# A minibinder on the strands of an AtuA-like protein

The target is a bacterial AtuA-like ferredoxin-fold domain-containing protein, or possibly one domain of it: MSKILLRELAHARSGDKGNTVNIGLFPYRAEHYELLKEQVTAERVKEHFAGLVEGEVARYEVPNINAFNFVLRGALNGGASRSLRSDNLGKCFGAAILRMQVEFEGN

The starting binder has 89 residues: DDDMSEEAAKEFNKFLDEYFEKQLEKLKEAGDEEKYYEVLKLEAIWLTYIQVKGKPVTYKSFLELIKDEEGLEIYKELKKAVEEYVKNN

This is the structural model for those sequences.
Amino acid sequence: MSKILLRELAHARSGDKGNTVNIGLFPYRAEHYELLKEQVTAERVKEHFAGLVEGEVARYEVPNINAFNFVLRGALNGGASRSLRSDNLGKCFGAAILRMQVEFEGN
Amino acid sequence: DDDMSEEAAKEFNKFLDEYFEKQLEKLKEAGDEEKYYEVLKLEAIWLTYIQVKGKPVTYKSFLELIKDEEGLEIYKELKKAVEEYVKNN
């Protein structure tokens, strides 16, 4: 097992509506869906965004399109940093989640 | 898919956006947390499709996308709203 960046296995896109951010995460290969399900938990995503997300992080599985959605509530409203434009910051969350590390054996 | 133009699909997705916004607001004001989170889940699934595919859902692709959620209490209400939209547009 080696640690690799999530971007090596998956693509992500995000958007925002009010103070909520939605991050779609989807593996390049369907066979990695289960690895992502096991390792990219809502708890780890909340820790990854600590200081930017004050509220809850929920993960929804969308297996019929081999994807996950993370709903991040209370992003940046009165937290450790301020958002000048939520649409700009909302789009950055997709890039930022891909910096997470996962354990990958398929080296 | 099928026979829905890209312009028609964009209008359908505008309808979905407005529908989800109104339902979430209504349920939050009513304090119905269970239904609120069910609607939030369906909205997240819809947005995931857009994020994955880079294009709006059609009527057919949306119903296929959410069919595994038929056990949710609000599923029937959403399906009815979508069917009514299609009949009127």

The site lies mostly on the target's strands, which present R13, K17, N22, G24, F26, Y60, V62, N69, V71 and R73, with N64 and I65 in a loop. The binder lays its second helix across this surface, while its first helix reaches target K17 and its third meets the loop.

All structures and judgments of binding here come from prediction, and none has been measured. Each mutant carries one replacement in the binder and is compared with the template, the best design up to that point.

## The second helix against the strands

What does L40E do to the binder, whose leucine only brushes target Y60 and V71?

Predicted affinity rises sharply, and this mutant becomes the template. The glutamate hydrogen-bonds to target Y60, rests against V71 and forms a salt bridge with R73. It probably suits this spot because its carbon stem offers nonpolar contact while its charged tip finds partners that leucine cannot use.

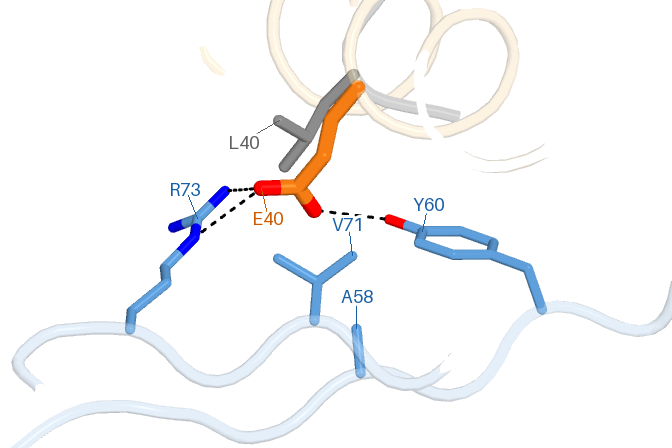
L40E is shown with the old side chain in gray, the new one in orange, and target A58, Y60, V71 and R73 in blue. The close-ups each come from a single predicted structure, whose polar contacts are dashed; the text goes by what most predictions agree on, which may be fewer bonds.

Binder Q51 lies against target R13 and hydrogen-bonds with R13, N22, N69 and the backbone of G24. How does Q51T fare?

It ranks far worse and is dropped. Threonine touches target R13 and F26 but makes none of those hydrogen bonds. Although polar, it is likely too short to stand in for the glutamine amide.

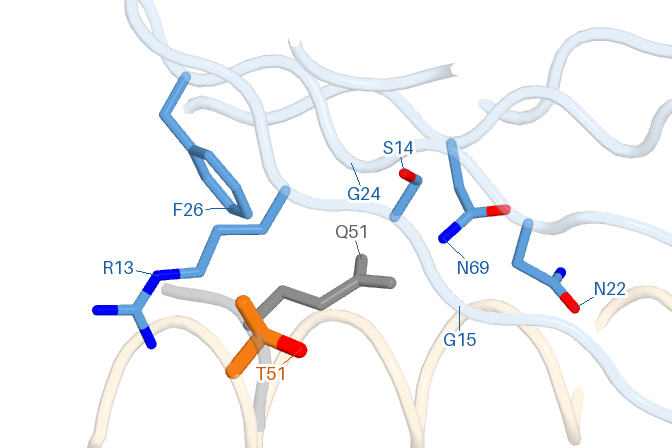
Q51T is shown among target R13, N22, G24, F26 and N69.

Binder Y36 makes only glancing contact with target R73. What follows when Y36F removes its hydroxyl?

The ranking is about the same, so the template keeps tyrosine. Phenylalanine settles against target R73, while binder Y37 stops leaning on that arginine. The hydroxyl appears to contribute little.

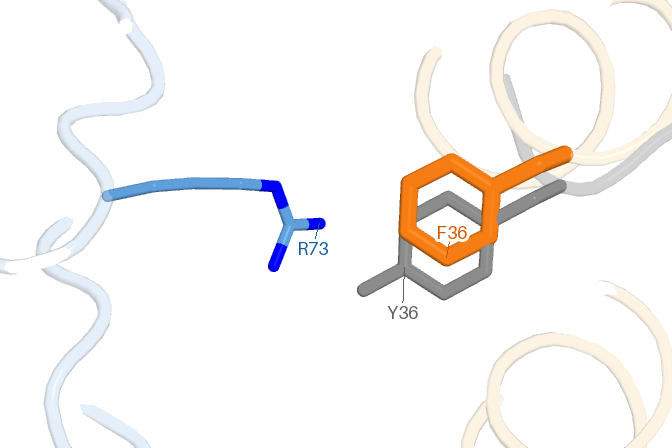
Y36F is shown beside target R73.

The neighboring binder residue, Y37, lies against target R73 and hydrogen-bonds to it. What is the effect of Y37K?

It is expected to enhance affinity, and it joins L40E in the template. The lysine only grazes target Y60 and R73, and target K17 trades its salt bridge from binder E43 to E21. These contacts do not explain the gain, especially as the same trade accompanies Y36F without benefit.

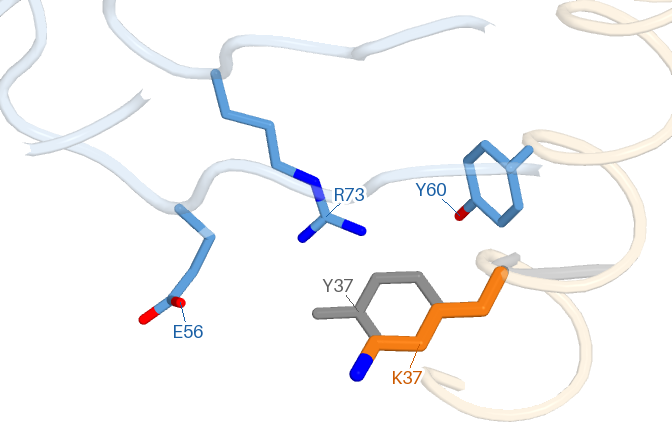
Y37K is shown with target E56, Y60 and R73.

Binder Q51 links target R13, N22, G24 and N69 through hydrogen bonds. What happens with Q51K, which supplies another long, polar side chain?

Predicted affinity falls steeply, and glutamine stays. Lysine contacts target R13, S14 and F26 but hydrogen-bonds only to N22. An amide both donates and accepts hydrogen bonds, whereas lysine's tip only donates, so length alone seems insufficient.

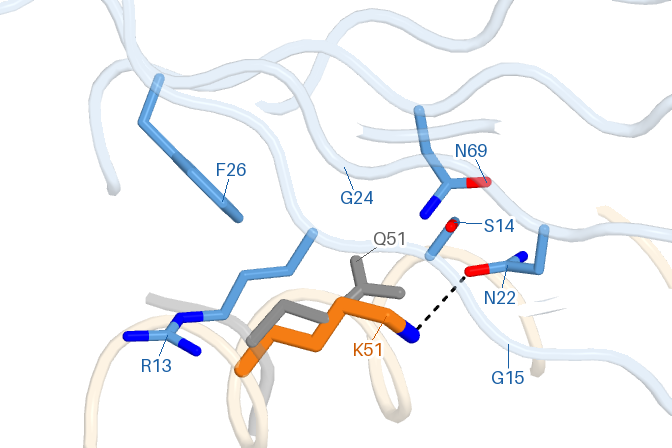
Q51K is shown among target R13, S14, N22, G24, F26 and N69.

Binder L47 rests against target N22. How does L47N, which sets one asparagine beside another, compare?

Predicted affinity hardly moves, and the template is unchanged. The new side chain still touches target N22 without gaining a hydrogen bond, suggesting that this contact does not depend on a hydrophobic residue.

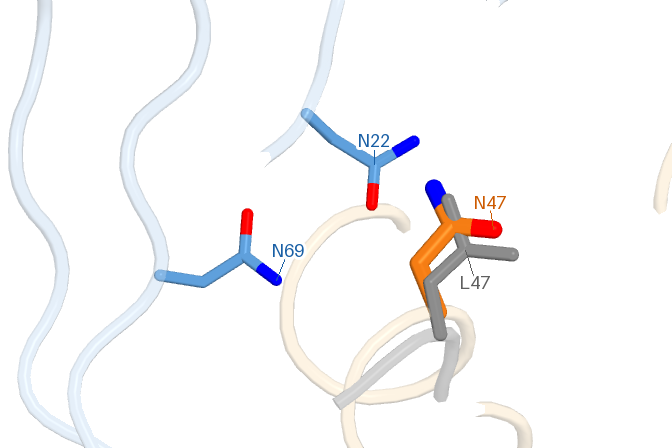
L47N is shown with target N22 and N69.

Binder K41 lies against the ring of target Y60. What comes of K41W?

The mutant ranks far worse and is set aside. Tryptophan still touches target Y60, but binder E40 loses contact with V71, binder Y36 leaves R73, and the salt bridge from binder E21 to K17 disappears. The bulky ring may disturb the way the helix sits.

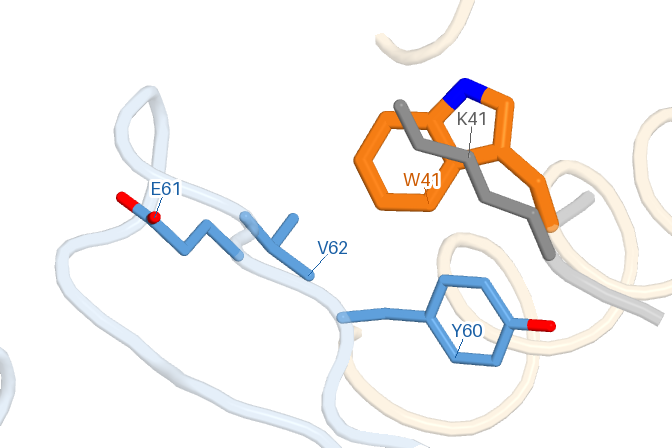
K41W is shown with target Y60, E61 and V62.

## The flanking helices and the binder's loop

On the binder's third helix, E64 has only marginal contact with target N64. What does reversing its charge with E64R do?

It is expected to reduce affinity, so glutamate remains. Arginine finds no lasting partner on the target, and the backbone hydrogen bond between binder L65 and target N64 is lost. The cost may therefore be indirect, arising through the neighboring residue.

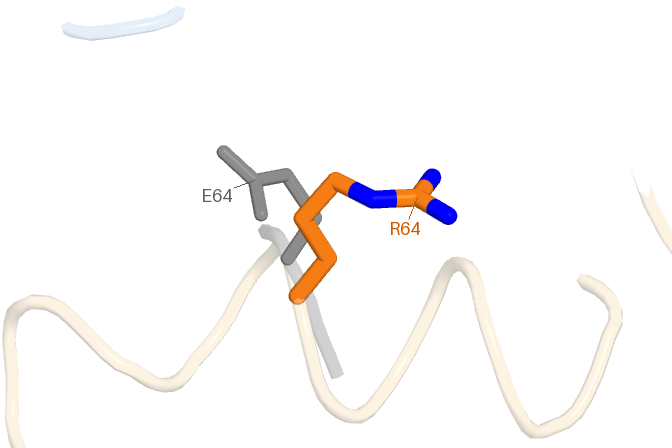
E64R is shown with no target residue near enough to be drawn.

G54, in a binder loop, sits just within reach of target R13. How does the design respond to G54Q?

It ranks about level with the template and is not adopted. Glutamine lies along target R13 and hydrogen-bonds to it, while target K17 switches from binder E21 to E43. The new bond may merely repay the cost of ordering a flexible side chain and displacing water.

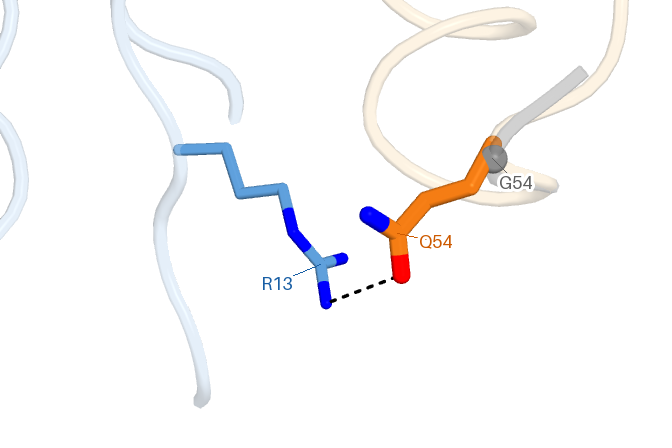
G54Q is shown beside target R13.

On the binder's first helix, E21 touches target K17 and forms a salt bridge with it. Where does E21L rank?

It ranks worse, and E21 is retained. Leucine makes no persistent target contact, and binder E43 takes up a bridge to K17. Glutamate probably suits the lysine better, although G54Q loses the same E21 bridge without penalty, so that bridge is unlikely to be the whole explanation.

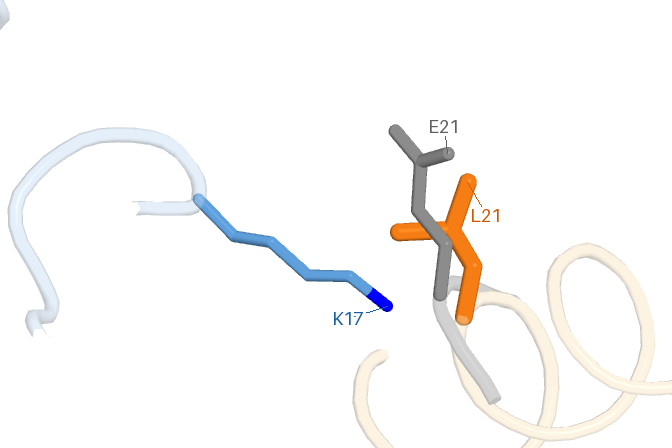
E21L is shown beside target K17.

Binder D17 also forms a salt bridge with target K17. What results when D17E lengthens the side chain but keeps its charge?

Predicted affinity is essentially unchanged, and aspartate stays. The glutamate only skims target K17, and the bridge is gone. That pairing seems dispensable here, perhaps because binder E21 still engages the lysine.

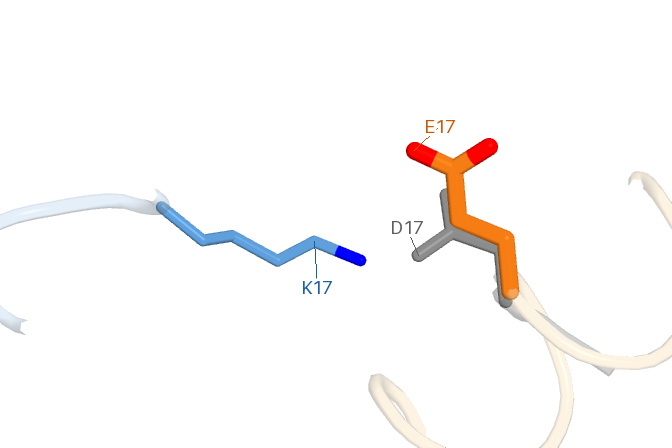
D17E is shown beside target K17.

## The helix face from target R73 to R13

Binder E40 contacts target Y60 and V71, hydrogen-bonds to Y60 and pairs with the charge of R73. How does E40V fare?

Predicted affinity falls sharply, so the template keeps E40. Valine retains only the nonpolar contact with target Y60. Both leucine and valine do much worse than glutamate here, which points to the hydrogen bond and salt bridge as the likely source of its advantage.

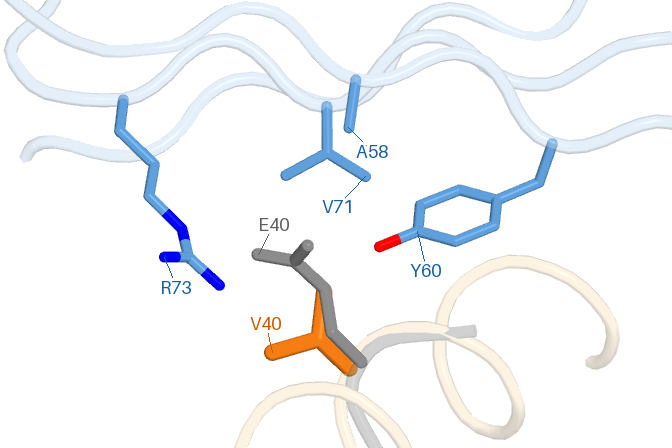
E40V is shown with target A58, Y60, V71 and R73.

The methyl group of binder A44 nestles against target Y60 and N69. What happens when A44G removes it?

The mutant ranks far worse and is discarded. Glycine makes only faint contact with target N22 and N69, and other contacts lapse, including that of binder T48 with target I65. Losing the methyl probably leaves a gap, and glycine may also make the helix less stable.

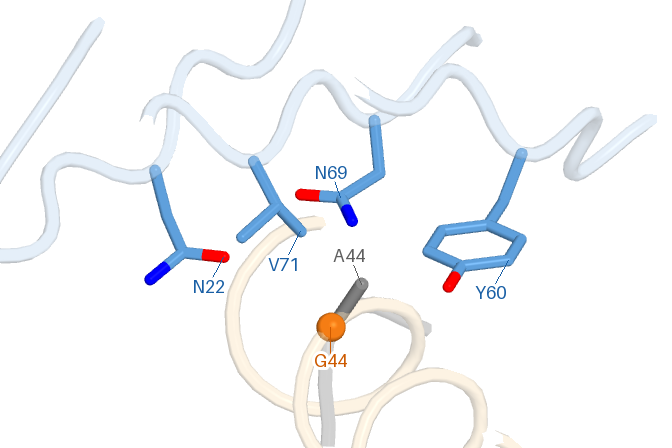
A44G is shown among target N22, Y60, N69 and V71.

Binder Q51 both leans on target R13 and hydrogen-bonds with R13, N22, G24 and N69. What does the hydrophobic replacement Q51I do?

It is expected to reduce affinity greatly and is not kept. Like threonine, isoleucine touches target R13 and F26 and makes no hydrogen bonds to the target. Together, threonine, lysine and isoleucine suggest that occupying this space cannot substitute for the amide's network.

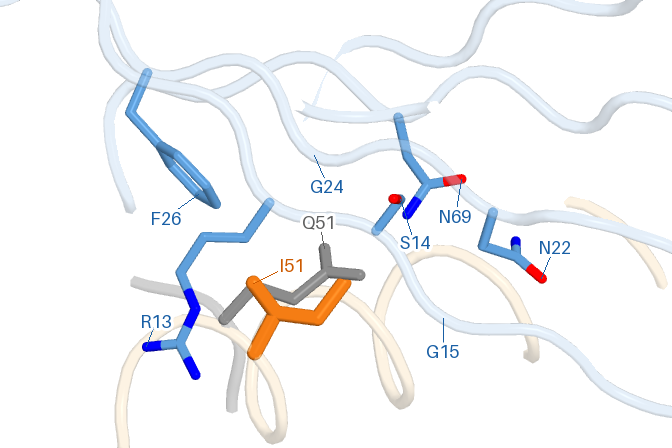
Q51I is shown among target R13, N22, G24, F26 and N69.

What is the effect of L47V, which shortens the binder side chain lying against target N22?

The ranking holds about steady, and leucine remains. Valine still reaches target N22, though binder Q51 loses its hydrogen bond to that residue. With asparagine also tolerated, position 47 appears fairly permissive.

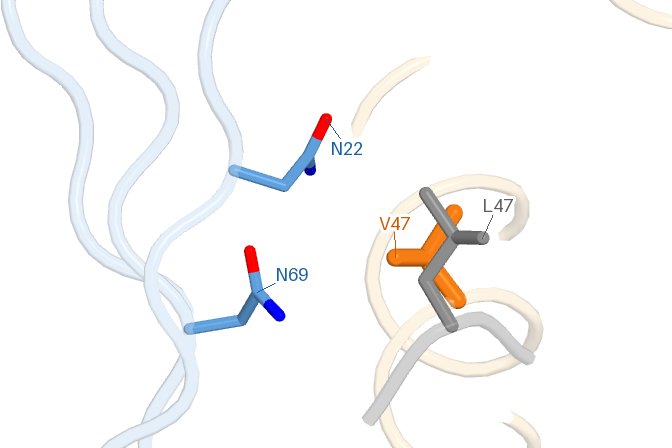
L47V is shown with target N22 and N69.

Binder A44 sits against target Y60 and N69. How does A44N, with its larger, polar side chain, compare?

Predicted affinity falls a long way, and alanine stays. Asparagine touches target Y60 but no longer N69, and binder D17 and E21 both lose their bridges to target K17. Taken with glycine, this suggests a space that fits a methyl group closely.

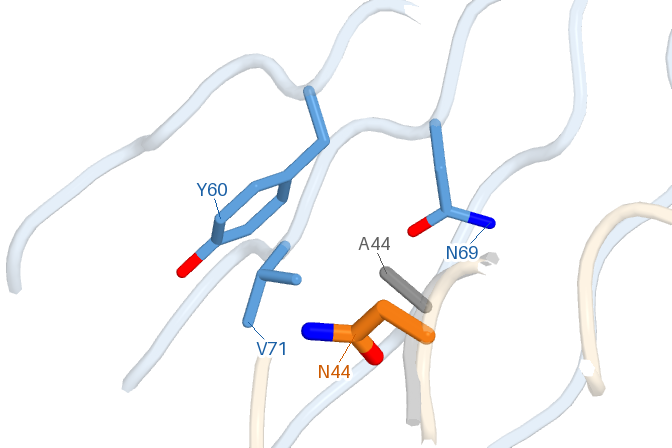
A44N is shown with target Y60, N69 and V71.

In the current template, binder Y36 rests against target R73. What follows when Y36W enlarges the ring?

It ranks about the same, leaving the template as it is. Tryptophan keeps the contact with target R73. Tyrosine, phenylalanine and tryptophan seem to serve similarly, perhaps because each offers the arginine a flat face.

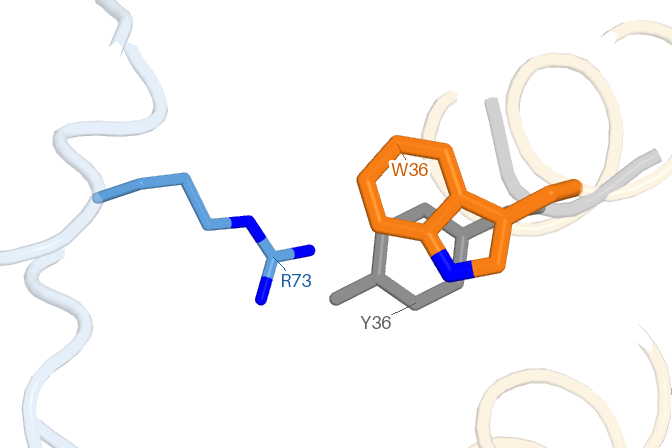
Y36W is shown beside target R73.

What does K41S do to the binder, trimming the long side chain that contacts target Y60?

It is expected to reduce affinity substantially, so lysine is retained. Serine still touches target Y60, but binder E40 no longer rests against that ring, binder Y36 leaves target R73, and binder E21 loses its salt bridge. Since tryptophan causes similar losses, lysine's long, slender chain may help seat the surrounding residues.

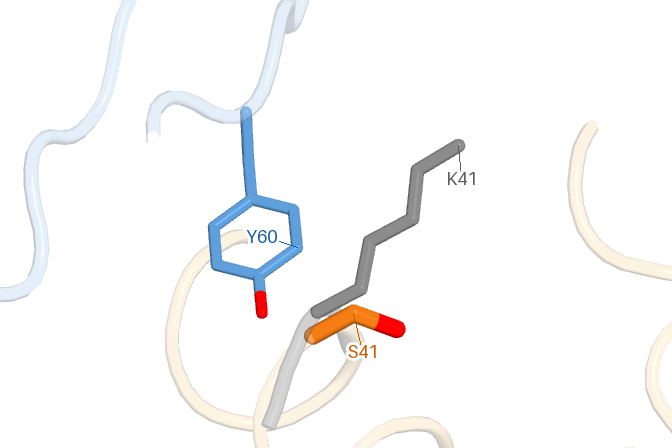
K41S is shown beside target Y60.

## The interface as a whole

The best design is L40E+Y37K, which ranks far better than the start and has a confidently predicted interface: DDDMSEEAAKEFNKFLDEYFEKQLEKLKEAGDEEKYKEVEKLEAIWLTYIQVKGKPVTYKSFLELIKDEEGLEIYKELKKAVEEYVKNN

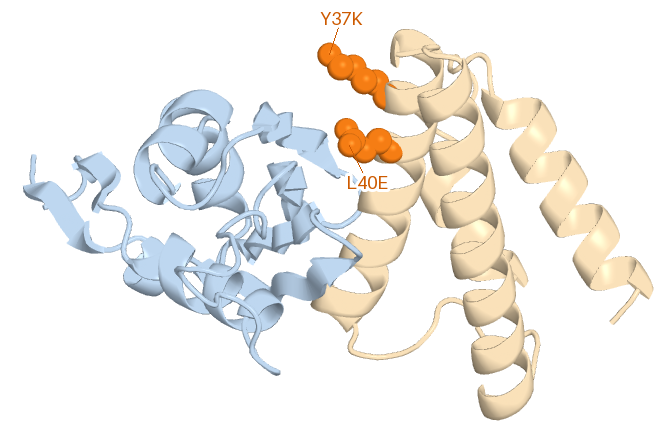
The final complex is shown with the target in pale blue, the binder in pale orange and the side chains of L40E+Y37K as orange spheres.

The predictions favor a helix laid across the target's strands, with binder positions 40, 41, 44 and 51 carrying the interface. Position 40 does best with a glutamate that engages target Y60, V71 and R73, and position 51 with a glutamine that bonds to target R13, N22, G24 and N69. Between them, the models prefer lysine at 41 and a snug alanine at 44, both against target Y60. Lysine also outranks tyrosine at binder position 37, for reasons the contacts leave open.

Around this core, the predictions favor keeping binder E21 and E64, while tolerating other aromatics at 36, asparagine or valine at 47, glutamate at 17 and glutamine at 54. Binder I45, T48, V52 and L65 cover the nonpolar target residues F26, V62 and I65, and binder E33 pairs with target R73, but their preferences are untested. The changes to avoid, by these predictions, are hydrophobic replacements like leucine or valine at 40, a much bulkier or shorter residue at 41, removal or enlargement of the methyl at 44, and loss of the amide at 51.